Side-chain replacements in a nanobody against a clostridial 4Fe-4S ferredoxin-type protein

The target is a 4Fe-4S ferredoxin-type domain-containing protein from an unclassified Clostridium.

Target sequence: MSKSKQKSYGDAKVICPYYDSQETVQINCAPAVYDSSGLRVVFRSKVKKDEHMRSFCTSYCWKGCPLAQLHDDA

Starting nanobody, numbered sequentially along the chain and not by an antibody scheme: QVQLVESGGGLVQAGGSLRLSCAASGSLSSFYDVGWYRQAPGKQRELVAVINSKGNTNYADSVEGRSTISSDNAKNTVYLQLSSLKPEDTAVYYCNARSYSYYSPTYYGEYWGQGTQVTVSS

The predicted pose of the binder on its target:
């Protein structure tokens, strides 16, 4: 299996419904543009990416994420 | 050890308002979010409102438009203002906070208060 079906970051559960996956300095999310395959943000550092993960992706505050706000049902 | 103490609950008439307070024994800056949850008899605990360290908020559909969560970092306190209260809002309200780990970006601590009762009479 190349990827677990469980969505988590460390021991915290991912809450944001648009989250797909992460990498060292980027987060990959569900597409928000018609006929596109994805939405991603690349951070200047791992620290900033991890801060974003905690503030939004693993938080019930996910609706405040600028990426989540690009989706019609956010 | 972090302690969370809720207050401000009580008996209130339908249509009334209450402000719940969650006081932390440590600095609020150590938490990446603080939230309010509630549990009515025979029901599962459910999210009411949450605020993160950047000031972003989220509300359960059942209280959106009639609740406001806010923080006062100087007092290490998070508030939940509830208005237009309904009997369905009757529950024990719990404060929850999740903290950063400076040893590892993937570990967090989670803390719960003991709860405060809100009873809304018709």
């Amino acid at each position: 299996m190349s990827k677990s079906k469980q969505k988590s970051y460390g021991d915290a559960k991912v809450i944001c419904p648009y989250y797909d996956s992460q990498e060292t300095v980027q987060i990959n999310c569900a597409p928000a543009v018609y006929d596109s395959s994805g939405l991603r943000v690349v951070f200047r550092s791992k620290v900033k990416k991890d801060e974003h993960m905690r503030s939004f992706c693993t938080s019930y505050c996910w609706k405040g994420c600028p990426l989540a706000q690009l989706h019609d049902d956010a | 050890q972090v302690q969370l103490v809720e207050s401000g609950g009580g008996l209130v008439q339908a249509g009334g308002s209450l402000r719940l307070s969650c006081a932390a024994s440590g600095s609020l800056s150590s938490f990446y979010d603080v939230g309010w949850y509630r549990q009515a008899p025979g029901k599962q605990r459910e999210l009411v409102a949450v605020i993160n360290s950047k000031g972003n908020t989220n509300y359960a559909d059942s209280v959106e438009g009639r609740s406001t969560i806010s923080s006062d970092n100087a007092k290490n306190t998070v508030y939940l203002q509830l208005s237009s209260l309904k009997p369905e809002d009757t529950a024990v309200y719990y404060c929850n906070a999740r903290s950063y780990s400076y040893y590892s970006p993937t570990y967090y601590g989670e803390y719960w208060g003991q709860g405060t009762q809100v009873t809304v009479s018709s």

All the structures and outcomes described here are computed, and none is an experimental measurement.

1. What happens when the starting nanobody, our first reference, receives N56L in CDR2 and Y100R in CDR3? The mutant is less likely to bind, by the model. In the reference, Asn56 rests against the target's Phe56 and Gly64, and Tyr100 lies against the target's Arg54. The mutant cannot be placed reliably, so its contacts are unknown. An arginine beside Arg54 could be repelled by the like charge, though the leucine may share the blame.

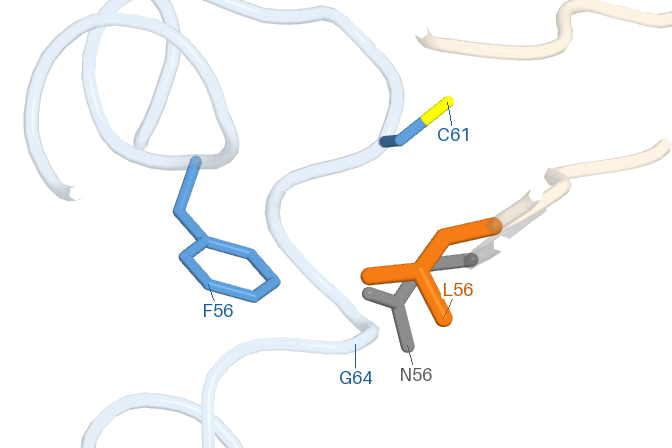
N56L is shown near target Phe56, Cys61 and Gly64, with the old side chain gray, the new one orange and the target's residues blue. These views use one predicted model apiece and draw its polar contacts as dashes; some don't hold up in repeat predictions, and the text doesn't count them.

2. How do N52V and K54G in CDR2 fare together with T106S in CDR3? They bring a large predicted loss. The binder's Asn52 normally hydrogen-bonds to the backbone of target Ser55, its Lys54 leans on target Ser55 and Phe56, and its Thr106 touches target Tyr9 while pairing backbones with target Asp11. No dependable pose emerges for the mutant. Valine has no amide to make the asparagine's bond, and the other two replacements remove packing surface, so all three could contribute.

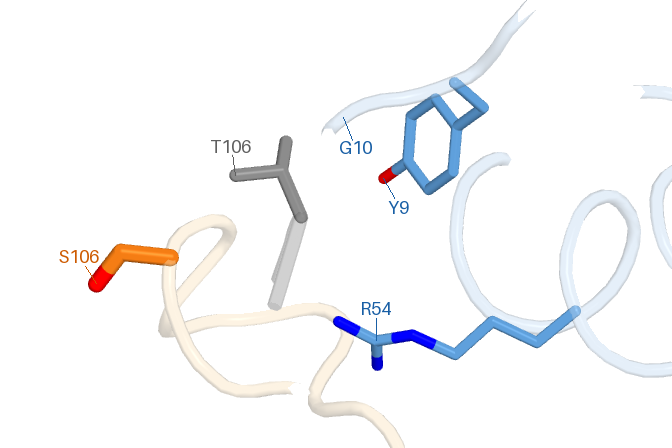
T106S is overlaid on the reference pose beside target Tyr9, Gly10 and Arg54.

3. What does a more hydrophobic CDR2, with V50I and N58L, do? It is computed to be unfavorable. The nanobody's Val50 sits against target Tyr60 and Cys61, and its Asn58 hydrogen-bonds to the backbone of that tyrosine. The new arrangement is uncertain, but a leucine side chain cannot supply that bond, and isoleucine may crowd a space that valine already fills.

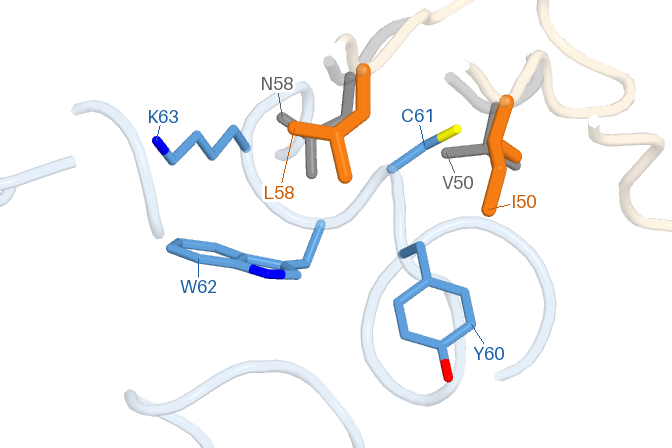
N58L and V50I appear with target Tyr60, Cys61, Trp62 and Lys63.

4. Suppose all three loops change at once, through D33N, I51M, N58M and Y100W: what follows? The combination is predicted to be strongly deleterious, and it has no trustworthy pose. The binder's Asp33, which hydrogen-bonds to target Ser59, loses its charge, and its Asn58 loses the amide that reaches the target's Tyr60 backbone. Tryptophan adds bulk where the binder met target Arg54, while binder Ile51 only grazes target Cys61. Weakened polar contacts are a plausible cause, but no replacement is isolated.

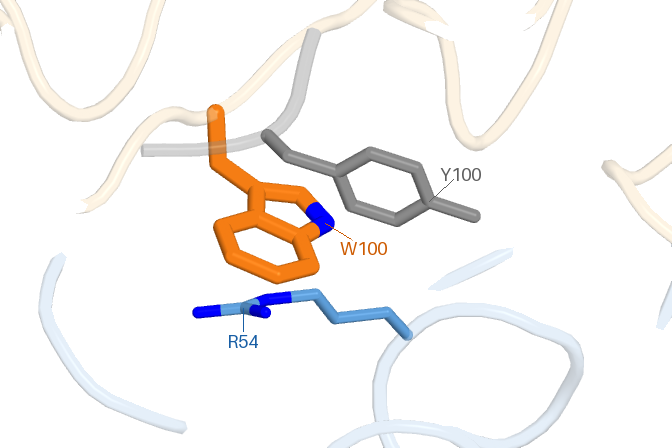
Y100W is superimposed on the reference pose next to target Arg54.

5. Where do K54G and T57D, both in CDR2, leave the design? The pair is predicted to be neutral, and the reference stays. The binder gives up the contact of Lys54 with target Ser55 and Phe56, along with the faint touch of Thr57 on target Cys61, and neither new residue engages the target steadily. The lysine therefore seems to contribute little, which shifts suspicion in mutant 2 toward N52V or T106S.

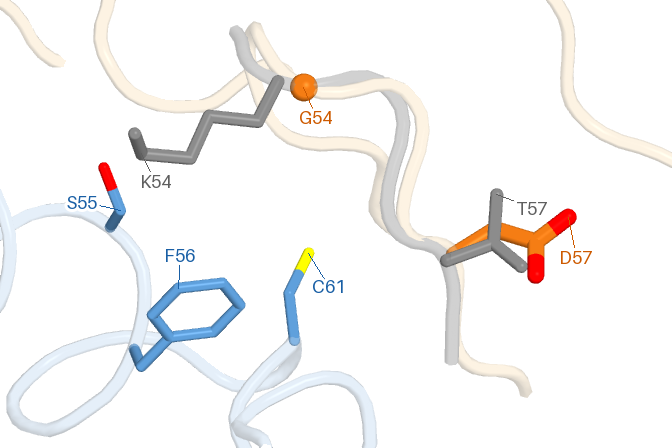
K54G and T57D are drawn with target Ser55, Phe56 and Cys61.

6. What about Y32L, N52P, Y107I and Y108H, spread over the three loops? By the model, this mutant is much less likely to bind. The reference's Tyr32 meets target Arg54, its Tyr107 meets target Asp11, and its Tyr108 meets target Asp11 and Ala12. All three become smaller, while proline removes the binder's Asn52 amide and restricts the CDR2 backbone. Lost packing and a distorted loop are both possible, and without a reliable structure we cannot choose between them.

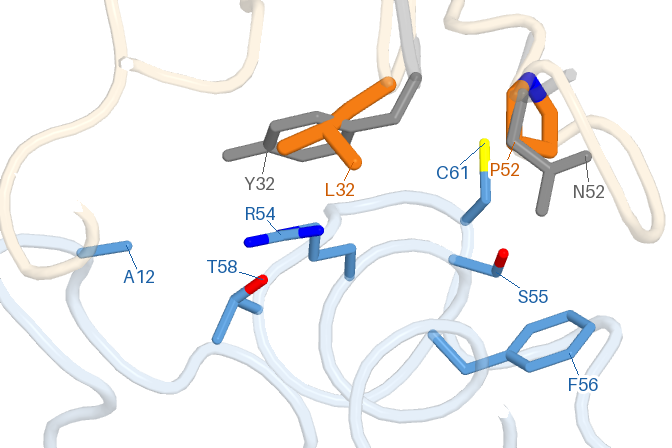
N52P and Y32L are laid onto the reference pose among target residues including Arg54, Ser55, Phe56 and Cys61.

7. How does the nanobody respond to D33Y in CDR1 with Y100L in CDR3? The result is a large predicted loss. A bulky ring replaces the small carboxylate that bonds to target Ser59, and a branched aliphatic chain replaces the ring lying against target Arg54. The model finds no convincing placement. Tyrosine may fit poorly at the polar Ser59 site, but this pair cannot tell us what leucine does alone.

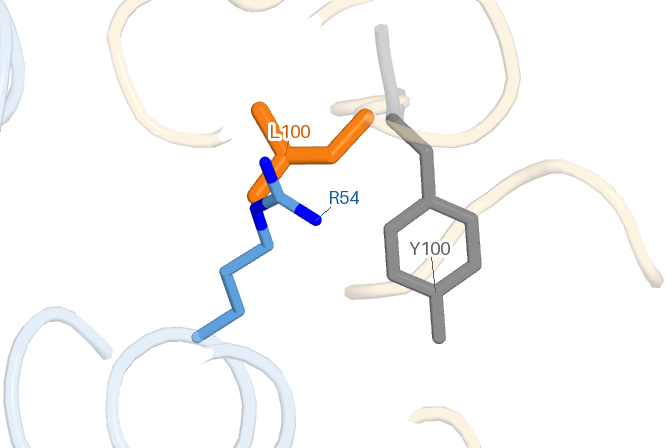
Y100L is overlaid on the reference pose beside target Arg54.

8. What comes of Y32G in CDR1, V50Q and N56Y in CDR2, and T106N in CDR3? The set is computed to be unfavorable, and its contacts are unresolved. Glycine deletes the ring that met target Arg54, and glutamine brings a polar group to the valine's place against target Tyr60 and Cys61. Either might be costly, as might the added bulk near target Phe56 or the altered side chain near target Tyr9.

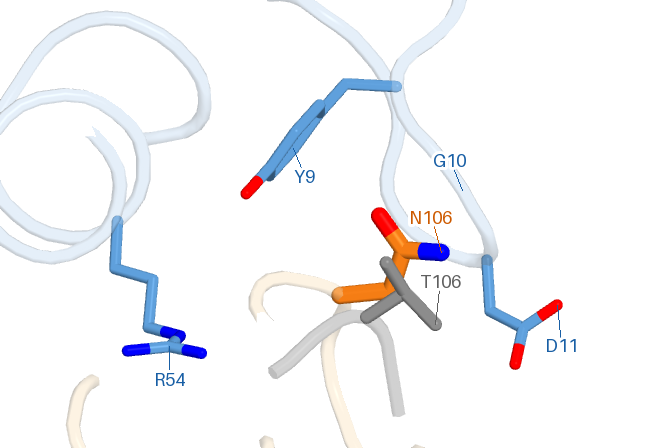
T106N is shown with target Tyr9, Gly10, Asp11 and Arg54.

9. With one replacement in each loop, D33Y, V50F and P105E, which way does the prediction move? The mutant is far less likely to bind, by the model. In the reference, Pro105 sits against target Asp50 and bonds through its backbone to target Arg54, so glutamate here could put two negative charges together. The two new rings may also overfill the site along target Ser59 to Cys61. These remain inferences, since the mutant has no settled pose.

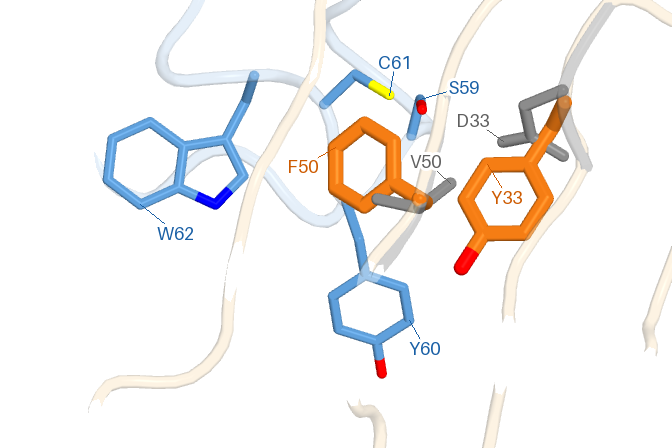
V50F and D33Y are superimposed on the reference pose by target Ser59, Tyr60, Cys61 and Trp62.

10. What if CDR2 takes I51F, N52S and N58Y while CDR3 takes T106N? A predicted loss follows, with no clear binding geometry. The binder's Asn52 and Asn58, which bond to the target backbone at Ser55 and Tyr60 respectively, both disappear. Serine and tyrosine can form hydrogen bonds too, but their different reach may not suit these partners. The other two replacements cannot be cleared of a role.

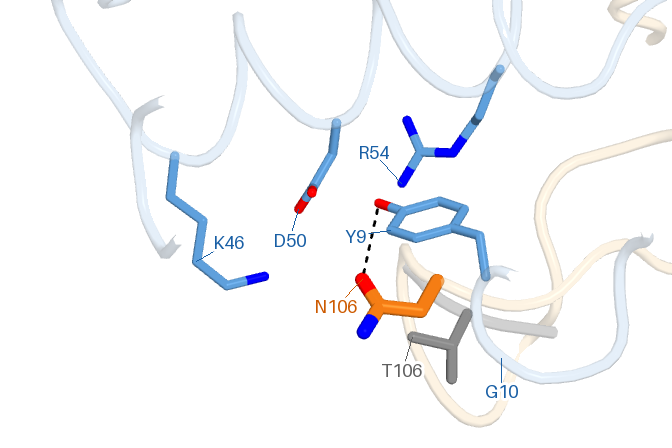
T106N appears with target Tyr9, Gly10, Lys46, Asp50 and Arg54.

11. What is the effect of F31H, D33E and V34I in CDR1, joined by K54Y in CDR2? This mutant is predicted to be beneficial and becomes the reference. Its Glu33 keeps the bond to target Ser59, adds one to the Tyr60 backbone and nestles against both residues. Where lysine only leaned on the target, the binder's Tyr54 hydrogen-bonds to target Arg54 and lies along Glu51, Arg54 and Ser55 of that helix. Binder His31 just brushes Arg54, and Ile34 makes no lasting contact. The pose also shifts: among other changes, binder Asn52 gains a bond to target Ser59, while binder Tyr32 leaves Arg54 and binder Arg98 loses its bond to target Thr58. The longer acid and the broad ring are the likeliest contributors, though neither is tested alone.

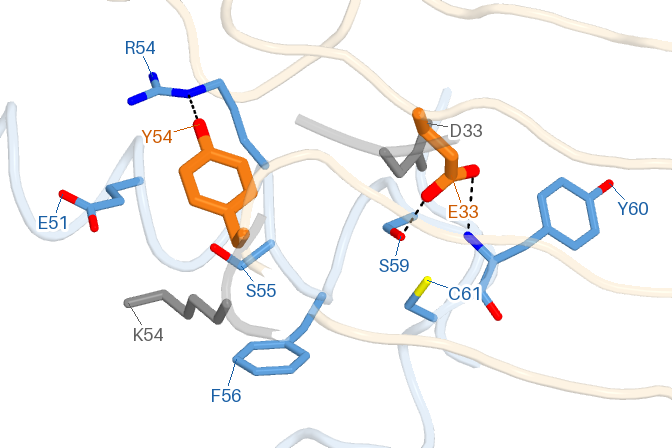
K54Y and D33E are drawn with target residues including Glu51, Arg54, Ser55, Ser59 and Tyr60.

12. How does this reference take N56Y in CDR2 and E110D in CDR3? The pair is computed to be highly unfavorable. The binder's Asn56 fits against target Phe56 and Cys61, whereas its Glu110 has no persistent target contact. The mutant's placement is unreliable. Tyrosine at binder position 56 also accompanies the loss in mutant 8, so it may be too large, although shortening the acid could disturb CDR3 indirectly.

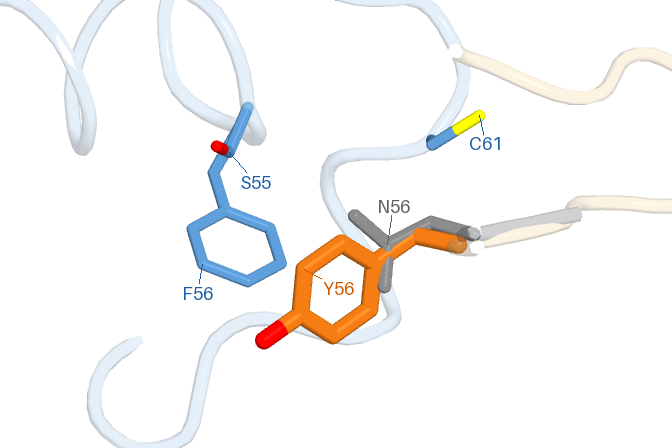
N56Y is shown beside target Ser55, Phe56 and Cys61.

13. What do E33F in CDR1 and Y107Q in CDR3 produce? They produce a large predicted loss and no credible pose. Phenylalanine cannot make the side-chain hydrogen bonds that the binder's Glu33 offers target Ser59 and Tyr60. Binder Tyr107 now rests on target Lys13 and bonds to it through the backbone, a bond glutamine could in principle keep. As with mutants 7 and 9, a ring at binder position 33 is the stronger suspect.

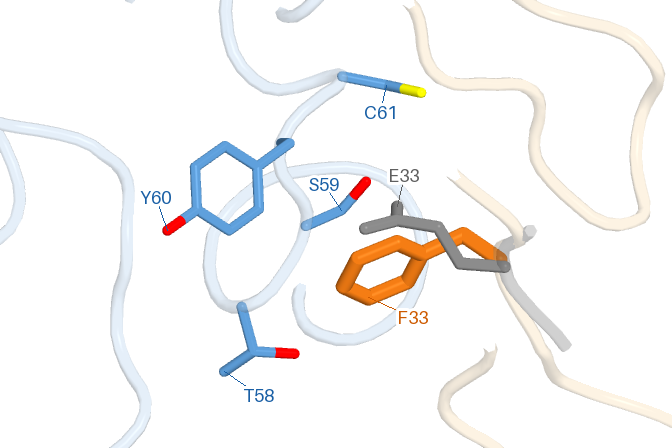
E33F is overlaid on the reference pose near target Thr58, Ser59, Tyr60 and Cys61.

14. What happens when three tyrosines of CDR2 and CDR3 are exchanged through Y54K, Y100F and Y107I? The model makes this mutant much less likely to bind. Its contacts cannot be assigned, but it gives up one ring against the target's Glu51, Arg54 and Ser55 and another against target Lys13. The reference's Tyr100 also hydrogen-bonds to the backbone of target Thr58, and phenylalanine lacks the hydroxyl for that.

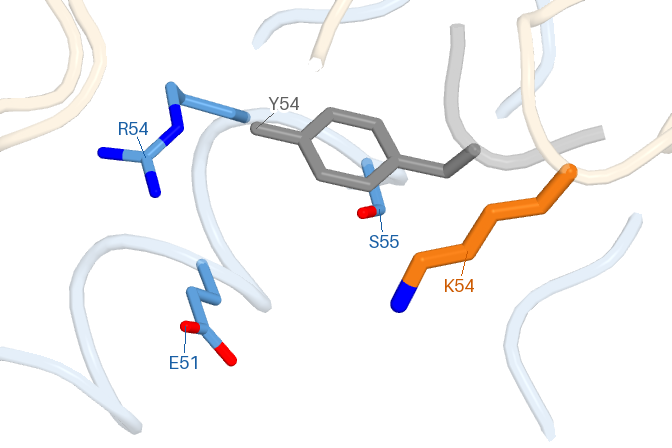
Y54K appears with target Glu51, Arg54 and Ser55.

15. And if only Y54K and Y100F are made? The outcome is again predicted to be strongly deleterious, so Y107I is not needed for a large loss. The pose remains undetermined. Removing the tyrosines' hydrogen bonds to target Arg54 and Thr58 is a reasonable explanation, though we cannot divide the cost between the two replacements.

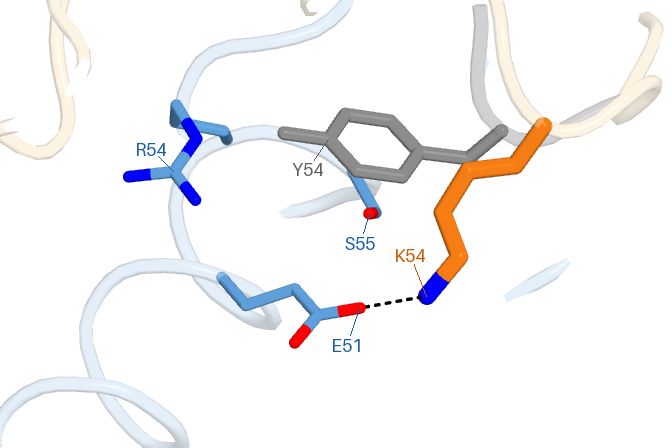
Y54K is drawn alongside target Glu51, Arg54 and Ser55.

16. How do Y100L, Y103D and Y107L, all in CDR3, turn out? They give a predicted gain and are carried forward as the new reference. The binder's Leu100 still touches target Arg54, adds contact with Ser59, and bonds to target Thr58 through its own backbone, so it needs no hydroxyl. Elsewhere, binder His31 settles against Arg54 and binder Asn56 bonds to the target's Ser55 backbone, though binder Tyr54 leaves target Glu51. The other replacements' contacts do not explain the gain: Leu107 lets go of target Lys13, and Asp103, replacing a scarcely engaged tyrosine, sits near the like charge of target Asp50. Leucine's acceptance here points toward D33Y in mutant 7, although the background differs.

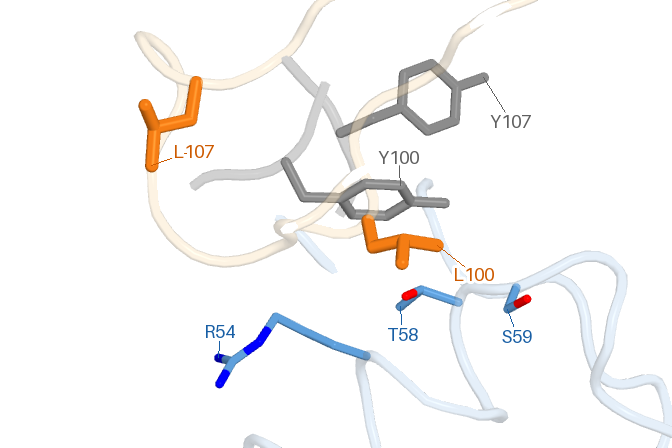
Y100L and Y107L are shown with target Arg54, Thr58 and Ser59, the earlier binder laid onto the mutant's pose.

17. What follows from E33D in CDR1 and L100F in CDR3? The pair is computed to be very unfavorable. The binder's Asp33 keeps the hydrogen bonds to target Ser59 and Tyr60 but no longer packs against the tyrosine. Its Phe100 touches target Arg54 and Thr58, without leucine's backbone bond to Thr58 or its contact with Ser59. Other contacts rearrange, with binder Asn56 losing its bond to target Ser55 and binder Ser104 gaining one to target Arg54. The shorter acid and larger ring may together spoil the fit, but the contacts only partly account for so large a loss.

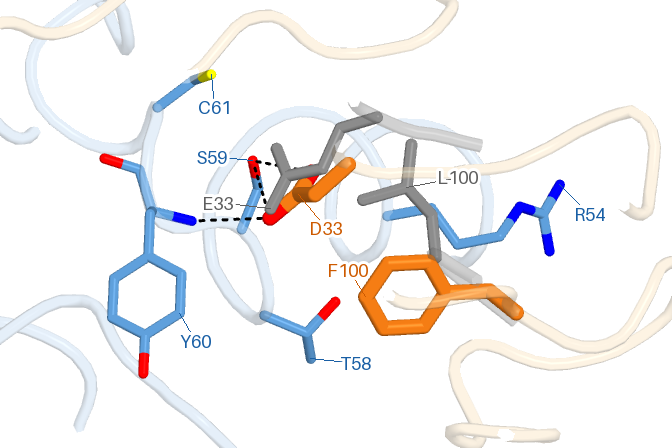
E33D and L100F appear among target Arg54, Thr58, Ser59, Tyr60 and Cys61.

18. What do S101Y and Y108E do in CDR3? The mutant is more likely to bind, by the model, and becomes the reference. Where the binder's Tyr108 lay against target Lys13, Glu108 touches and hydrogen-bonds to target Tyr9, whose hydroxyl is a natural partner for a carboxylate. Binder Tyr101, like the serine before it, only skims target Lys13 and Arg54, while binder Tyr102 gains contact with target Gln22 and loses a backbone bond to target Gly10. The glutamate offers the more visible explanation, but the two replacements are not separated.

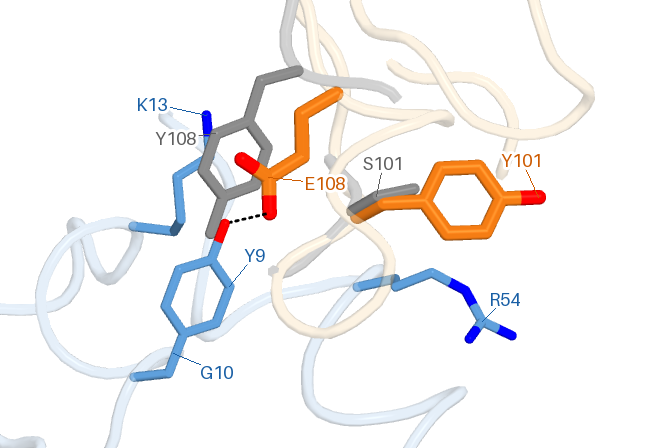
Y108E and S101Y are drawn with target Tyr9, Gly10, Lys13 and Arg54.

The best design overall is mutant 18, which the model rates far more likely to bind than the start, with a confidently predicted interface. It carries F31H, D33E, V34I and K54Y from mutant 11, Y100L, Y103D and Y107L from mutant 16, and its own S101Y and Y108E.

Final sequence: QVQLVESGGGLVQAGGSLRLSCAASGSLSSHYEIGWYRQAPGKQRELVAVINSYGNTNYADSVEGRSTISSDNAKNTVYLQLSSLKPEDTAVYYCNARSLYYDSPTLEGEYWGQGTQVTVSS

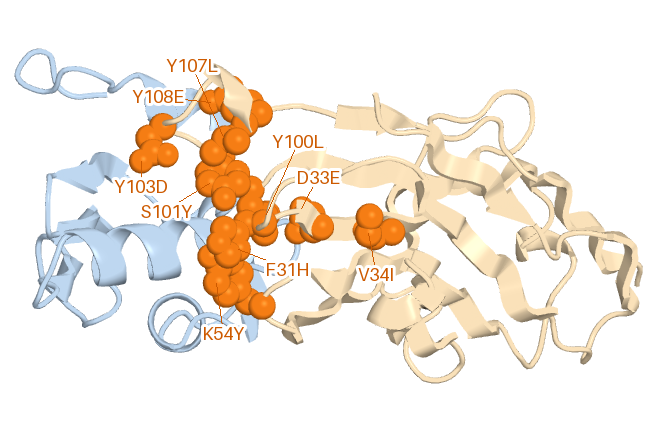
The whole final complex is shown with the target pale blue, the binder pale orange and the side chains that differ from the start as orange spheres.

What, then, does this target want from a binder? The predictions favor hydrogen bonds and close packing along the target's stretch from Arg54 to Cys61, with many of the bonds going to its backbone. On the binder, they favor glutamate at position 33 to reach target Ser59 and Tyr60, tyrosine at 54 against target Arg54 and Ser55, and leucine at 100 beside target Arg54 and Ser59. They also favor keeping the binder's compact asparagines at 52, 56 and 58 for the target backbone, and its Leu47, Val50 and Arg98 around target Tyr60. Further along CDR3, the binder's Tyr102, never replaced here, spreads over a broad patch and bonds to target Asp50, while its Pro105 and Glu108 engage target Tyr9.

The predictions disfavor mutants with an aromatic ring at binder position 33, anything larger than valine at 50, replacements of the three asparagines, or phenylalanine, tryptophan or arginine at 100. Because every mutant changes several residues together, each of these preferences is an inference from combinations.